# Mutating a minibinder against a Leptospira histidine kinase

This site on a histidine kinase from Leptospira poses a mixed chemical problem. The edge of a β-strand offers backbone groups for hydrogen bonding, while the neighbouring helix presents nonpolar side chains bordered by charged ones. All structures and outcomes described here are computed predictions, untested by experiment.

The target sequence, possibly a single domain of the kinase: MAKSFQDLDQKLTELIQTRSQITLQSSRMNSKLEHYVLKVITEILTKVGQTRYIEMLYTITKEMSINGVKANQKRVFFEDEGLDIRNPEHYEKGITAFKAKFSEKMVDEYGKRCLARGISVKLNITYTNEGLVVEVTNNTPVIQEEEERMREKNEKGNVI

The starting binder, a 63-residue miniprotein: MYVLSYVRRSPSGTTERTDREFANAELFFREARRLAARDDVEIDVVVKDNGFTIYIRFPAAAS

Co-folded model of the target and the binder:
């Protein structure tokens, strides 16, 4: 059962207009996430009359989100290869192997593995007519418990 | 006014905080973007202009 992409966008617009906080969460950085980050930032800044900051805020927020997603994927890669990221010898081996295998296929695969473990980057924006607070956070892996909380949250409309 | 504050973590695990002010938005944006791409840096960005304040906060990612 497919809802139109326009129906989802309209619902997000309504949330932005009626709330003072929006949360986006993702295990992958792809064109879909980029669309929603831009939409949320554009519409929030438009609502509070500060459109001059859209390009700056979007670009900085996107770069930070990309870094968070990559850090999560690297952590999952180390876990799956049985490498300890805190061990200097393992770290060098793991980083070398991670870079050597870096491809769009591998990046997409580790994004799926992050999702399966409830590992994500969270972008939270709180806004008023006087200001914005943007927080970009990685969650710590609490694999099974995080999946249960994520399933419960899907019904509330604050998750991508 | 644009303020770029960041903490850089050395390989030994020590941290060093730097605060920079910019009047030029383009230079501020370029430096913020460069630091945001690093995995050993945690950034706080503050923009204050005409009674509007933007805080951007990023906890350090483990690497």
């Amino acid at each position: 059962m497919a809802k139109s992409f326009q129906d989802l966008d309209q619902k997000l617009t309504e949330l932005i207009q009626t709330r003072s906080q929006i949360t986006l969460q993702s295990s992958r950085m792809n064109s879909k996430l980029e669309h929603y980050v831009l939409k949320v930032i554009t519409e929030i800044l438009t609502k509070v009359g500060q459109t001059r900051y859209i390009e700056m805020l979007y670009t900085i927020t996107k770069e930070m989100s990309i870094n968070g997603v990559k850090a999560n994927q690297k952590r999952v890669f180390f876990e799956d290869e049985g490498l300890d990221i805190r061990n200097p010898e393992h770290y060098e081996k793991g980083i070398t192997a991670f870079k050597a295998k870096f491809s769009e296929k591998m990046v997409d695969e580790y994004g799926k593995r992050c999702l399966a473990r409830g590992i994500s980057v969270k972008l939270n924006i709180t806004y008023t007519n006087e200001g914005l607070v943007v927080e970009v956070t990685n969650n710590t892996p609490v694999i099974q418990e995080e999946e249960e909380r994520m399933r419960e949250k899907n019904e509330k409309g604050n998750v991508i | 006014m644009y303020v770029l504050s960041y903490v850089r973590r050395s390989p030994s695990g020590t941290t060093e905080r730097t605060d920079r002010e910019f009047a030029n938005a383009e230079l501020f944006f370029r430096e913020a973007r460069r630091l945001a791409a690093r995995d050993d840096v945690e950034i706080d960005v503050v923009v204050k202009d005409n009674g509007f304040t933007i805080y951007i906060r990023f906890p350090a990612a483990a690497s």

The binder pairs its fourth strand with the target's strand edge and rests its helix against the target's helix. Each design is made from the running best, initially this starting binder, and compared with it. Mutations carry forward only where stated.

## F58→L

Binder F58, on the fourth strand, lies against target M64 and V136. Once leucine takes its place, the binder is predicted to bind more loosely. The variant cannot be placed reliably on the target; leucine may be too short to fill this space.

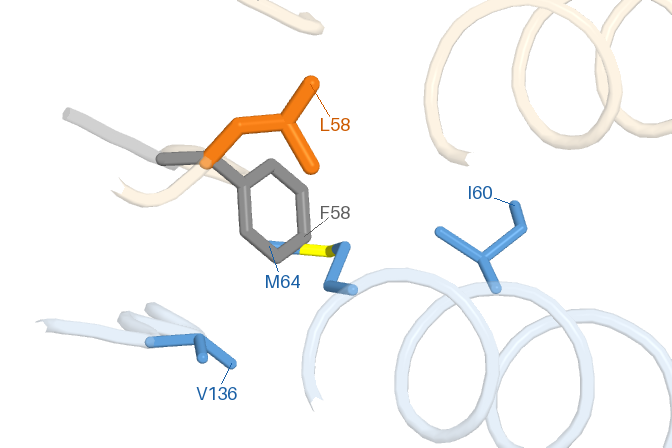
F58→L near target I60, M64 and V136, with the old side chain gray, the new one orange and target residues blue. Throughout, dashed lines are the polar contacts of just the one model drawn; the text follows the consensus of the predictions, so the two can differ.

## A36→Y

A36, in the binder's helix, touches target M64 and hydrogen-bonds through its backbone to target N67. A36→Y is expected to weaken binding. No dependable binding geometry emerges, but a large ring probably cannot fit where the helices approach so closely.

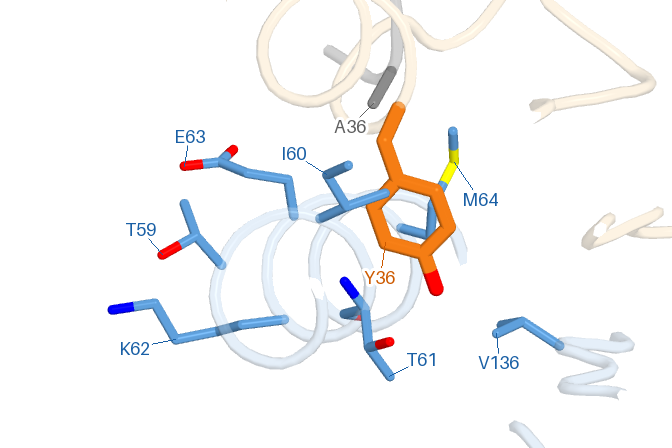
A36→Y, overlaid on the earlier pose, near target I60, E63 and M64.

## F29→H

F29, also in the binder's helix, covers target M56, T59 and I60. With histidine in place, the modelled binder appears to underperform the running best. Its position on the target becomes uncertain, and the smaller, more polar ring plausibly suits this largely nonpolar patch less well.

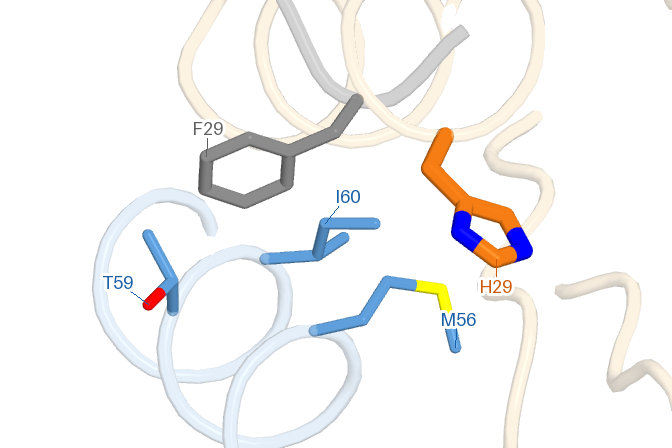
F29→H, overlaid on the earlier pose, with target M56, T59 and I60.

## K48→P, G51→P and F58→R

Binder K48, on the third strand, has no stable target contact, loop residue G51 grazes target E130, and F58 meets target M64 and V136. Once all three are mutated, the binder is predicted to bind about as before. The prolines add no contacts. Binder R58 retains target M64 but loses V136, while binder R57 gains target E135. Arginine's long stem may partly substitute for the ring, although its effect is not isolated.

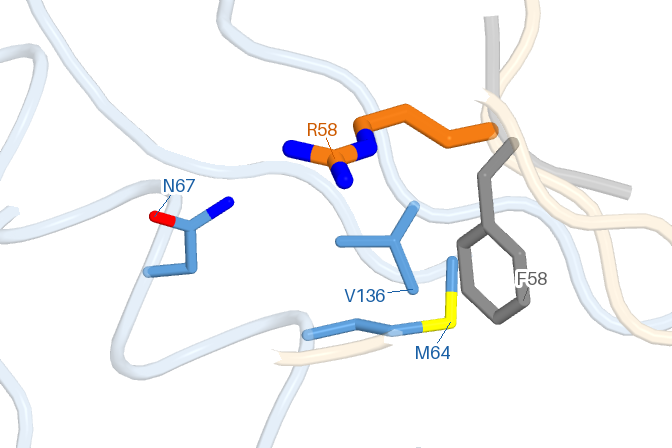
F58→R near target M64, N67 and V136, with the old binder overlaid on the new pose.

## T53→Y

Binder T53, early in the fourth strand, forms backbone hydrogen bonds with target E130 and L132. T53→Y is expected to weaken binding. The resulting complex is too uncertain to interpret, but losing a β-branched residue, which favors an extended backbone, may unsettle the pairing.

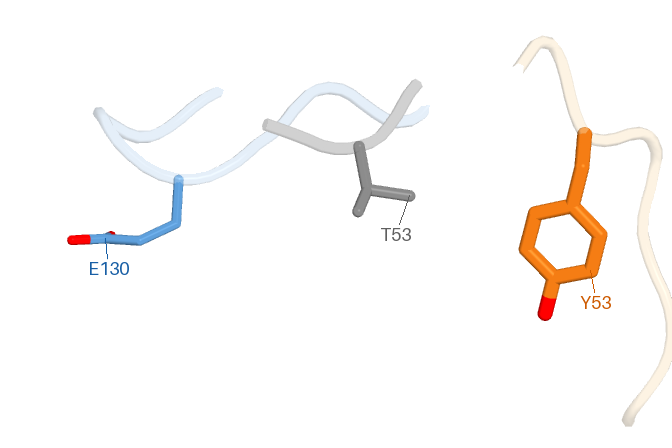
T53→Y, overlaid on the earlier pose, beside target E130.

## P59→Y

Binder P59, near the other end of that strand, touches target T137. With tyrosine in place, the binder is predicted to outbind the running best by a wide margin, and the mutation carries forward. Y59 lies against target E135 and T137 and forms backbone hydrogen bonds with target V136 and N138. Binder F29 also gains target E55. Proline lacks an amide hydrogen and constrains the backbone, so its replacement likely lets the strand pairing extend, with the ring adding contact surface.

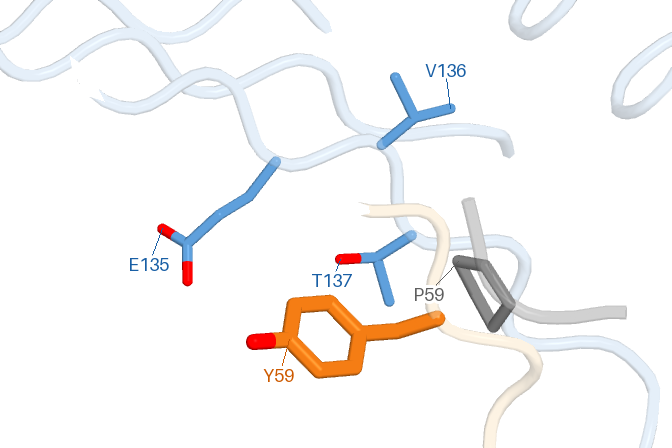
P59→Y with target E135, V136 and T137.

## T53→R, I56→V and A61→E

Binder T53 pairs with the target's strand, and I56, midway along the fourth strand, nestles among target L57, I60, M64 and V134. Binder loop residue A61 bonds to the backbone of target N138 and touches N139. Once these mutations are made, the binder is predicted to bind more loosely.

R53 keeps the pairing, but V56 no longer reaches target L57 or I60, and E61 exchanges its contacts for target T137. Binder D49 adds contact with target Y53, while F29 loses target E55. Poorer nonpolar filling may contribute, but no single mutation can be blamed.

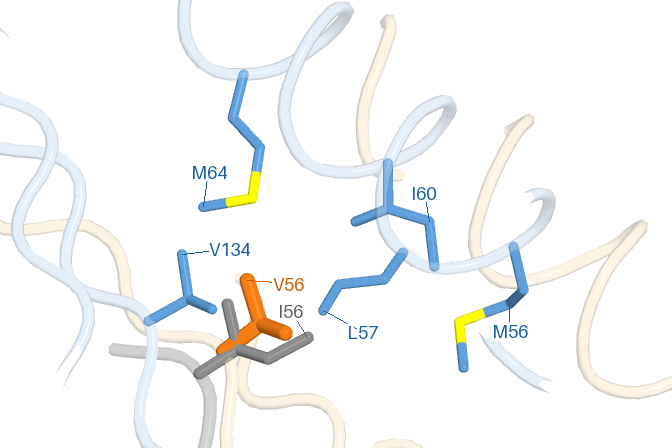
I56→V among target L57, I60, M64 and V134.

## A60→L

A60, ending the binder's fourth strand, only brushes target N138. A60→L is expected to weaken binding. L60 makes fuller contact with N138 and binder F58 gains target N67, but binder I56 loses target I60 and F29 loses target E55. The extra bulk may tilt the binder away from contacts on the target's helix.

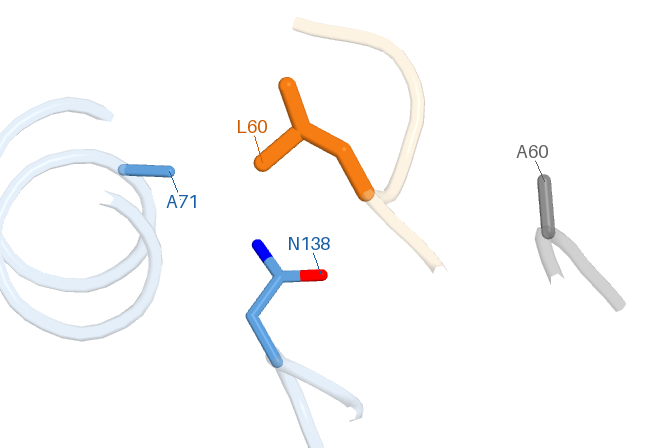
A60→L near target A71 and N138, with the old binder overlaid on the new pose.

## A37→R, R57→Q and F58→Y

Binder A37, in the helix, makes a backbone hydrogen bond to target N67. Binder R57 pairs with target V134 and V136, and F58 touches target M64, V136 and N138. With these mutations in place, the modelled binder appears to outbind the running best, and all three carry forward.

R37 now rests against target E63, and Q57 preserves the pairing. Y58 contacts target M64, G68 and V136 and hydrogen-bonds to N138. A hydroxyl at the polar rim and a positive charge near glutamate could both help, but their shares are unresolved.

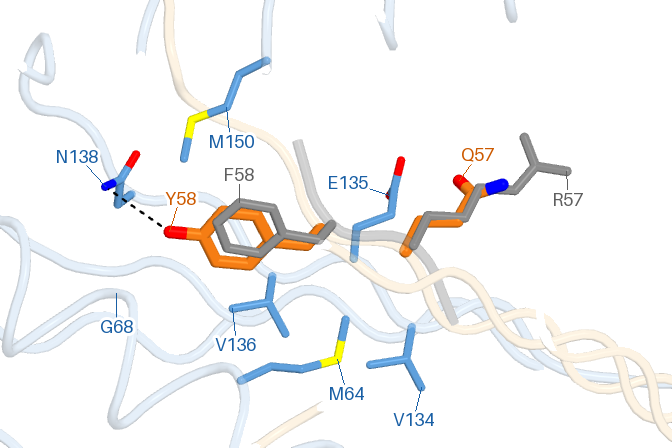
F58→Y and R57→Q near target M64, G68, V134, V136 and N138, with the old binder overlaid on the new pose.

## T53→R

Binder T53, paired with target E130 and L132, now changes alone. Once arginine is introduced, the binder is predicted to bind more loosely. The backbone bonds persist, and only the distant contact between binder A61 and target N139 disappears, so contacts explain little. As with tyrosine here, the loss of β-branching is a possible cause.

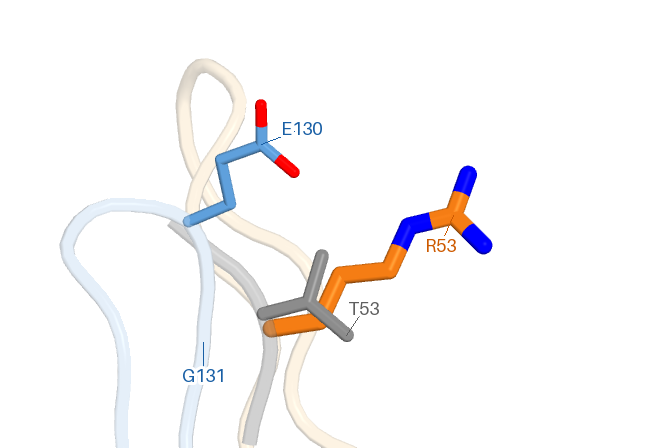
T53→R beside target E130 and G131.

## F29→M, Y58→F and A60→V

Binder F29 covers target E55, M56, T59 and I60, while Y58 hydrogen-bonds to target N138, which binder A60 skims. Together, these mutations are expected to weaken binding greatly. M29 loses target E55, F58 keeps its nonpolar contacts but lacks the hydrogen bond, and V60 remains marginal. The binder shifts, bringing its F28 against target I60. Losing both the helix's ring and the hydroxyl may loosen its seating, though neither change is tested alone.

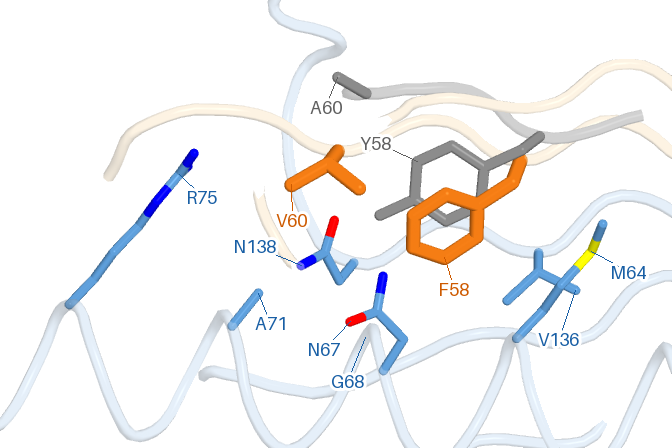
Y58→F and A60→V near target M64, G68, V136 and N138.

## F52→Y

F52 begins the binder's fourth strand, in a pocket formed by target V48, Q50, Y53 and N129 through L132. With tyrosine in place, the modelled binder appears roughly to match the running best. Y52 hydrogen-bonds to the backbone of target T128 and G131 but loses target Y53. The new bonds may merely repay that loss and the cost of stripping water from the hydroxyl.

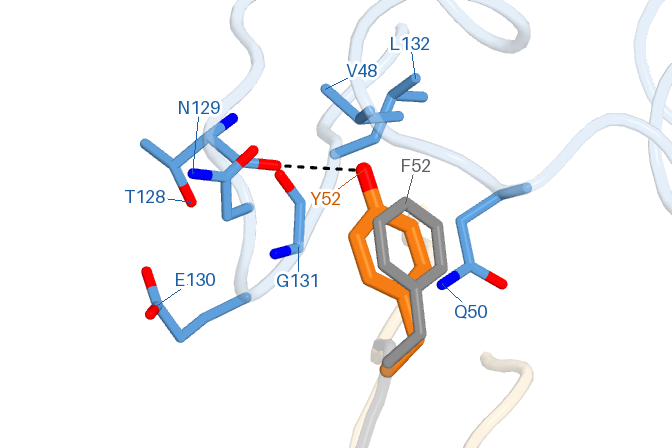
F52→Y among target V48, Q50, T128, G131 and L132.

## F52→A

Binder F52 fills that same pocket between the target's helical and strand regions. Once it is cut back to alanine, the binder is predicted to bind far more loosely. No trustworthy placement remains, probably because a methyl group leaves the pocket empty and offers no polar interaction in return.

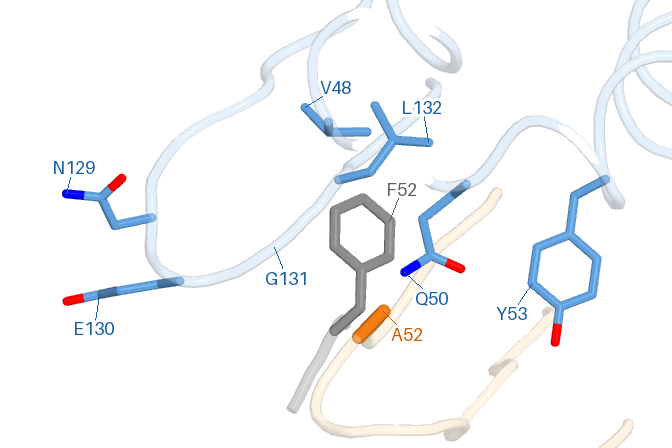
F52→A with target V48, Q50, Y53 and N129 through L132.

## R9→L

R9, on the binder's first strand, makes no lasting contact with the target. R9→L is expected to improve binding, and it carries forward. L9 has no lasting contact either, but binder A36, V45 and Y58 gain contact with target E63, I60 and N138, respectively. The effect is presumably indirect, perhaps through the binder's own fold; local contacts do not explain it.

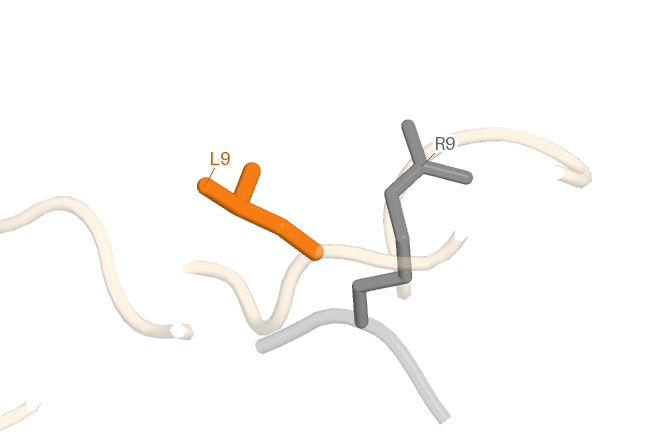
R9→L, with the old binder overlaid on the new pose and no target residue close enough to draw.

## F52→T, I56→L and Y59→M

Binder F52 occupies its pocket, I56 meets target L57, I60, M64 and V134, and Y59 lies over target E135 and T137. With all three replaced, the modelled binder appears about level with the running best.

T52 contacts only target Q50, with a hydrogen bond, and L56 keeps isoleucine's partners. M59 retains only backbone bonding to target V136. Binder Y2 and F29 gain target Y53, with Y2 hydrogen-bonding to it, while the binder's helix loses contacts at target E55, M56 and T59. These new interactions may compensate for the missing rings.

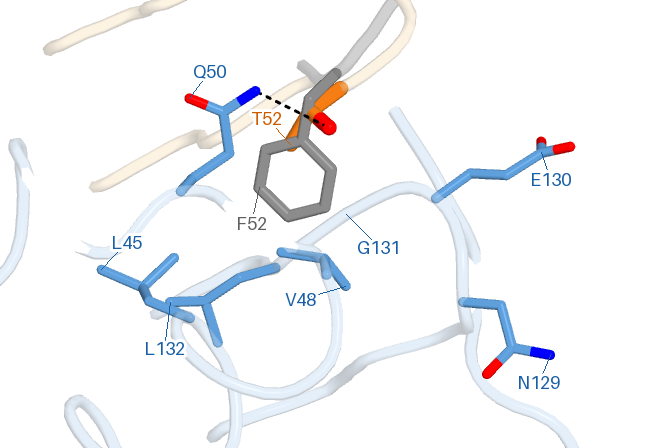
F52→T near target V48, Q50 and N129 through L132.

## Q57→M

Binder Q57 pairs with target V134 and V136. Once methionine is substituted, the binder is predicted to bind much as before. The same hydrogen bonds remain, suggesting that this position contributes mainly through its backbone.

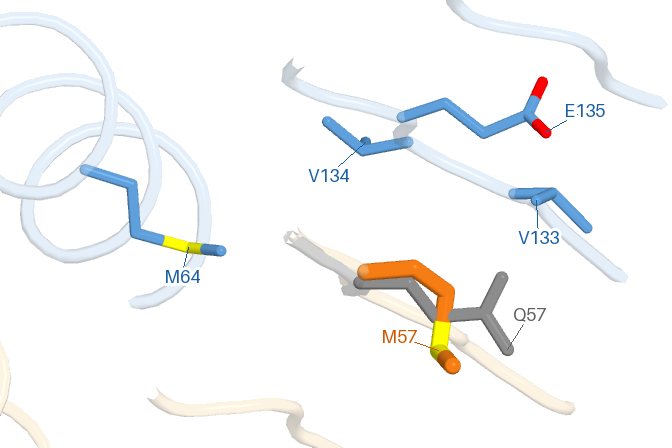
Q57→M with target M64, V133, V134 and E135.

## A61→V

Binder A61 makes a backbone hydrogen bond to target N138 and touches N139. A61→V is expected to leave binding essentially as is. V61 still touches target N139, and its hydrogen bond moves to that residue, probably an even exchange.

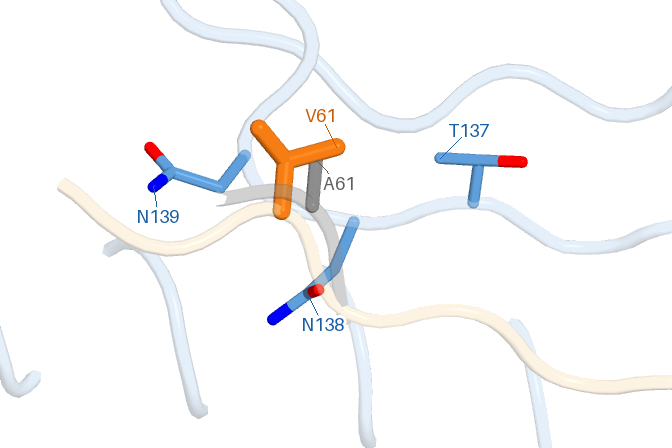
A61→V beside target T137, N138 and N139.

## R38→S

R38, in the loop after the binder's helix, hydrogen-bonds through its backbone to target N67. With serine in place, the binder is predicted to roughly match the running best. The bond survives, so the arginine side chain likely adds little.

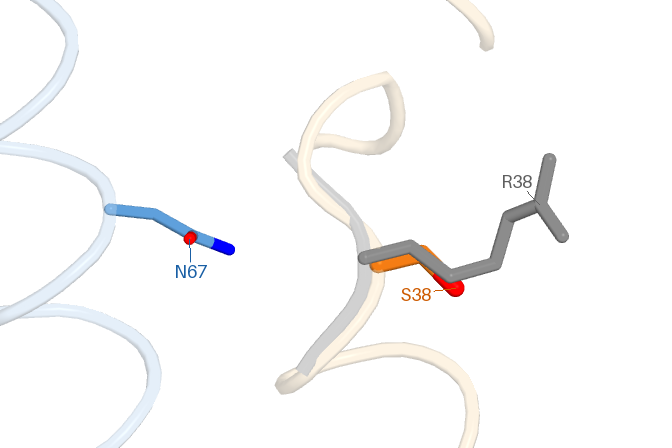
R38→S beside target N67.

## The final design and the target's preferences

The overall best design carries R9→L, A37→R, R57→Q, F58→Y and P59→Y, and is predicted to bind far better than the starting binder.

Its sequence: MYVLSYVRLSPSGTTERTDREFANAELFFREARRLARRDDVEIDVVVKDNGFTIYIQYYAAAS

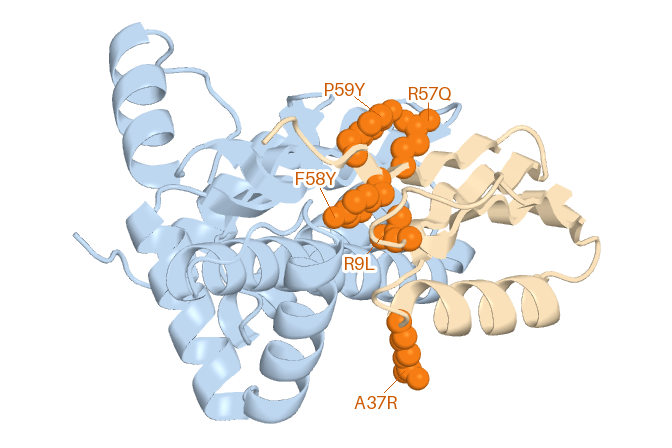
The final complex, with the target pale blue, the binder pale orange and side chains that differ from the start as orange spheres.

The predictions favor a binder strand that pairs with the target from E130 through N138. That calls for a residue with a free backbone NH at binder position 59, where tyrosine gives the largest computed gain. Along the strand, they favor an aromatic ring at 52, threonine at 53, and isoleucine or possibly leucine at 56. Tyrosine at 58 can reach both target M64 and N138, although its support comes from combined mutations, as does that for arginine at 37 near target E63. The binder's helix fares best with phenylalanine at 29 and a small residue at 36, and leucine at 9 appears to help indirectly. Binder positions 38, 57 and 61 each tolerate the single substitution tried.

The predictions disfavor proline at binder position 59, added bulk at 36 or 60, histidine at 29, leucine at 58, and tyrosine or arginine at 53. They also argue against emptying the pocket around binder position 52 without compensating contacts.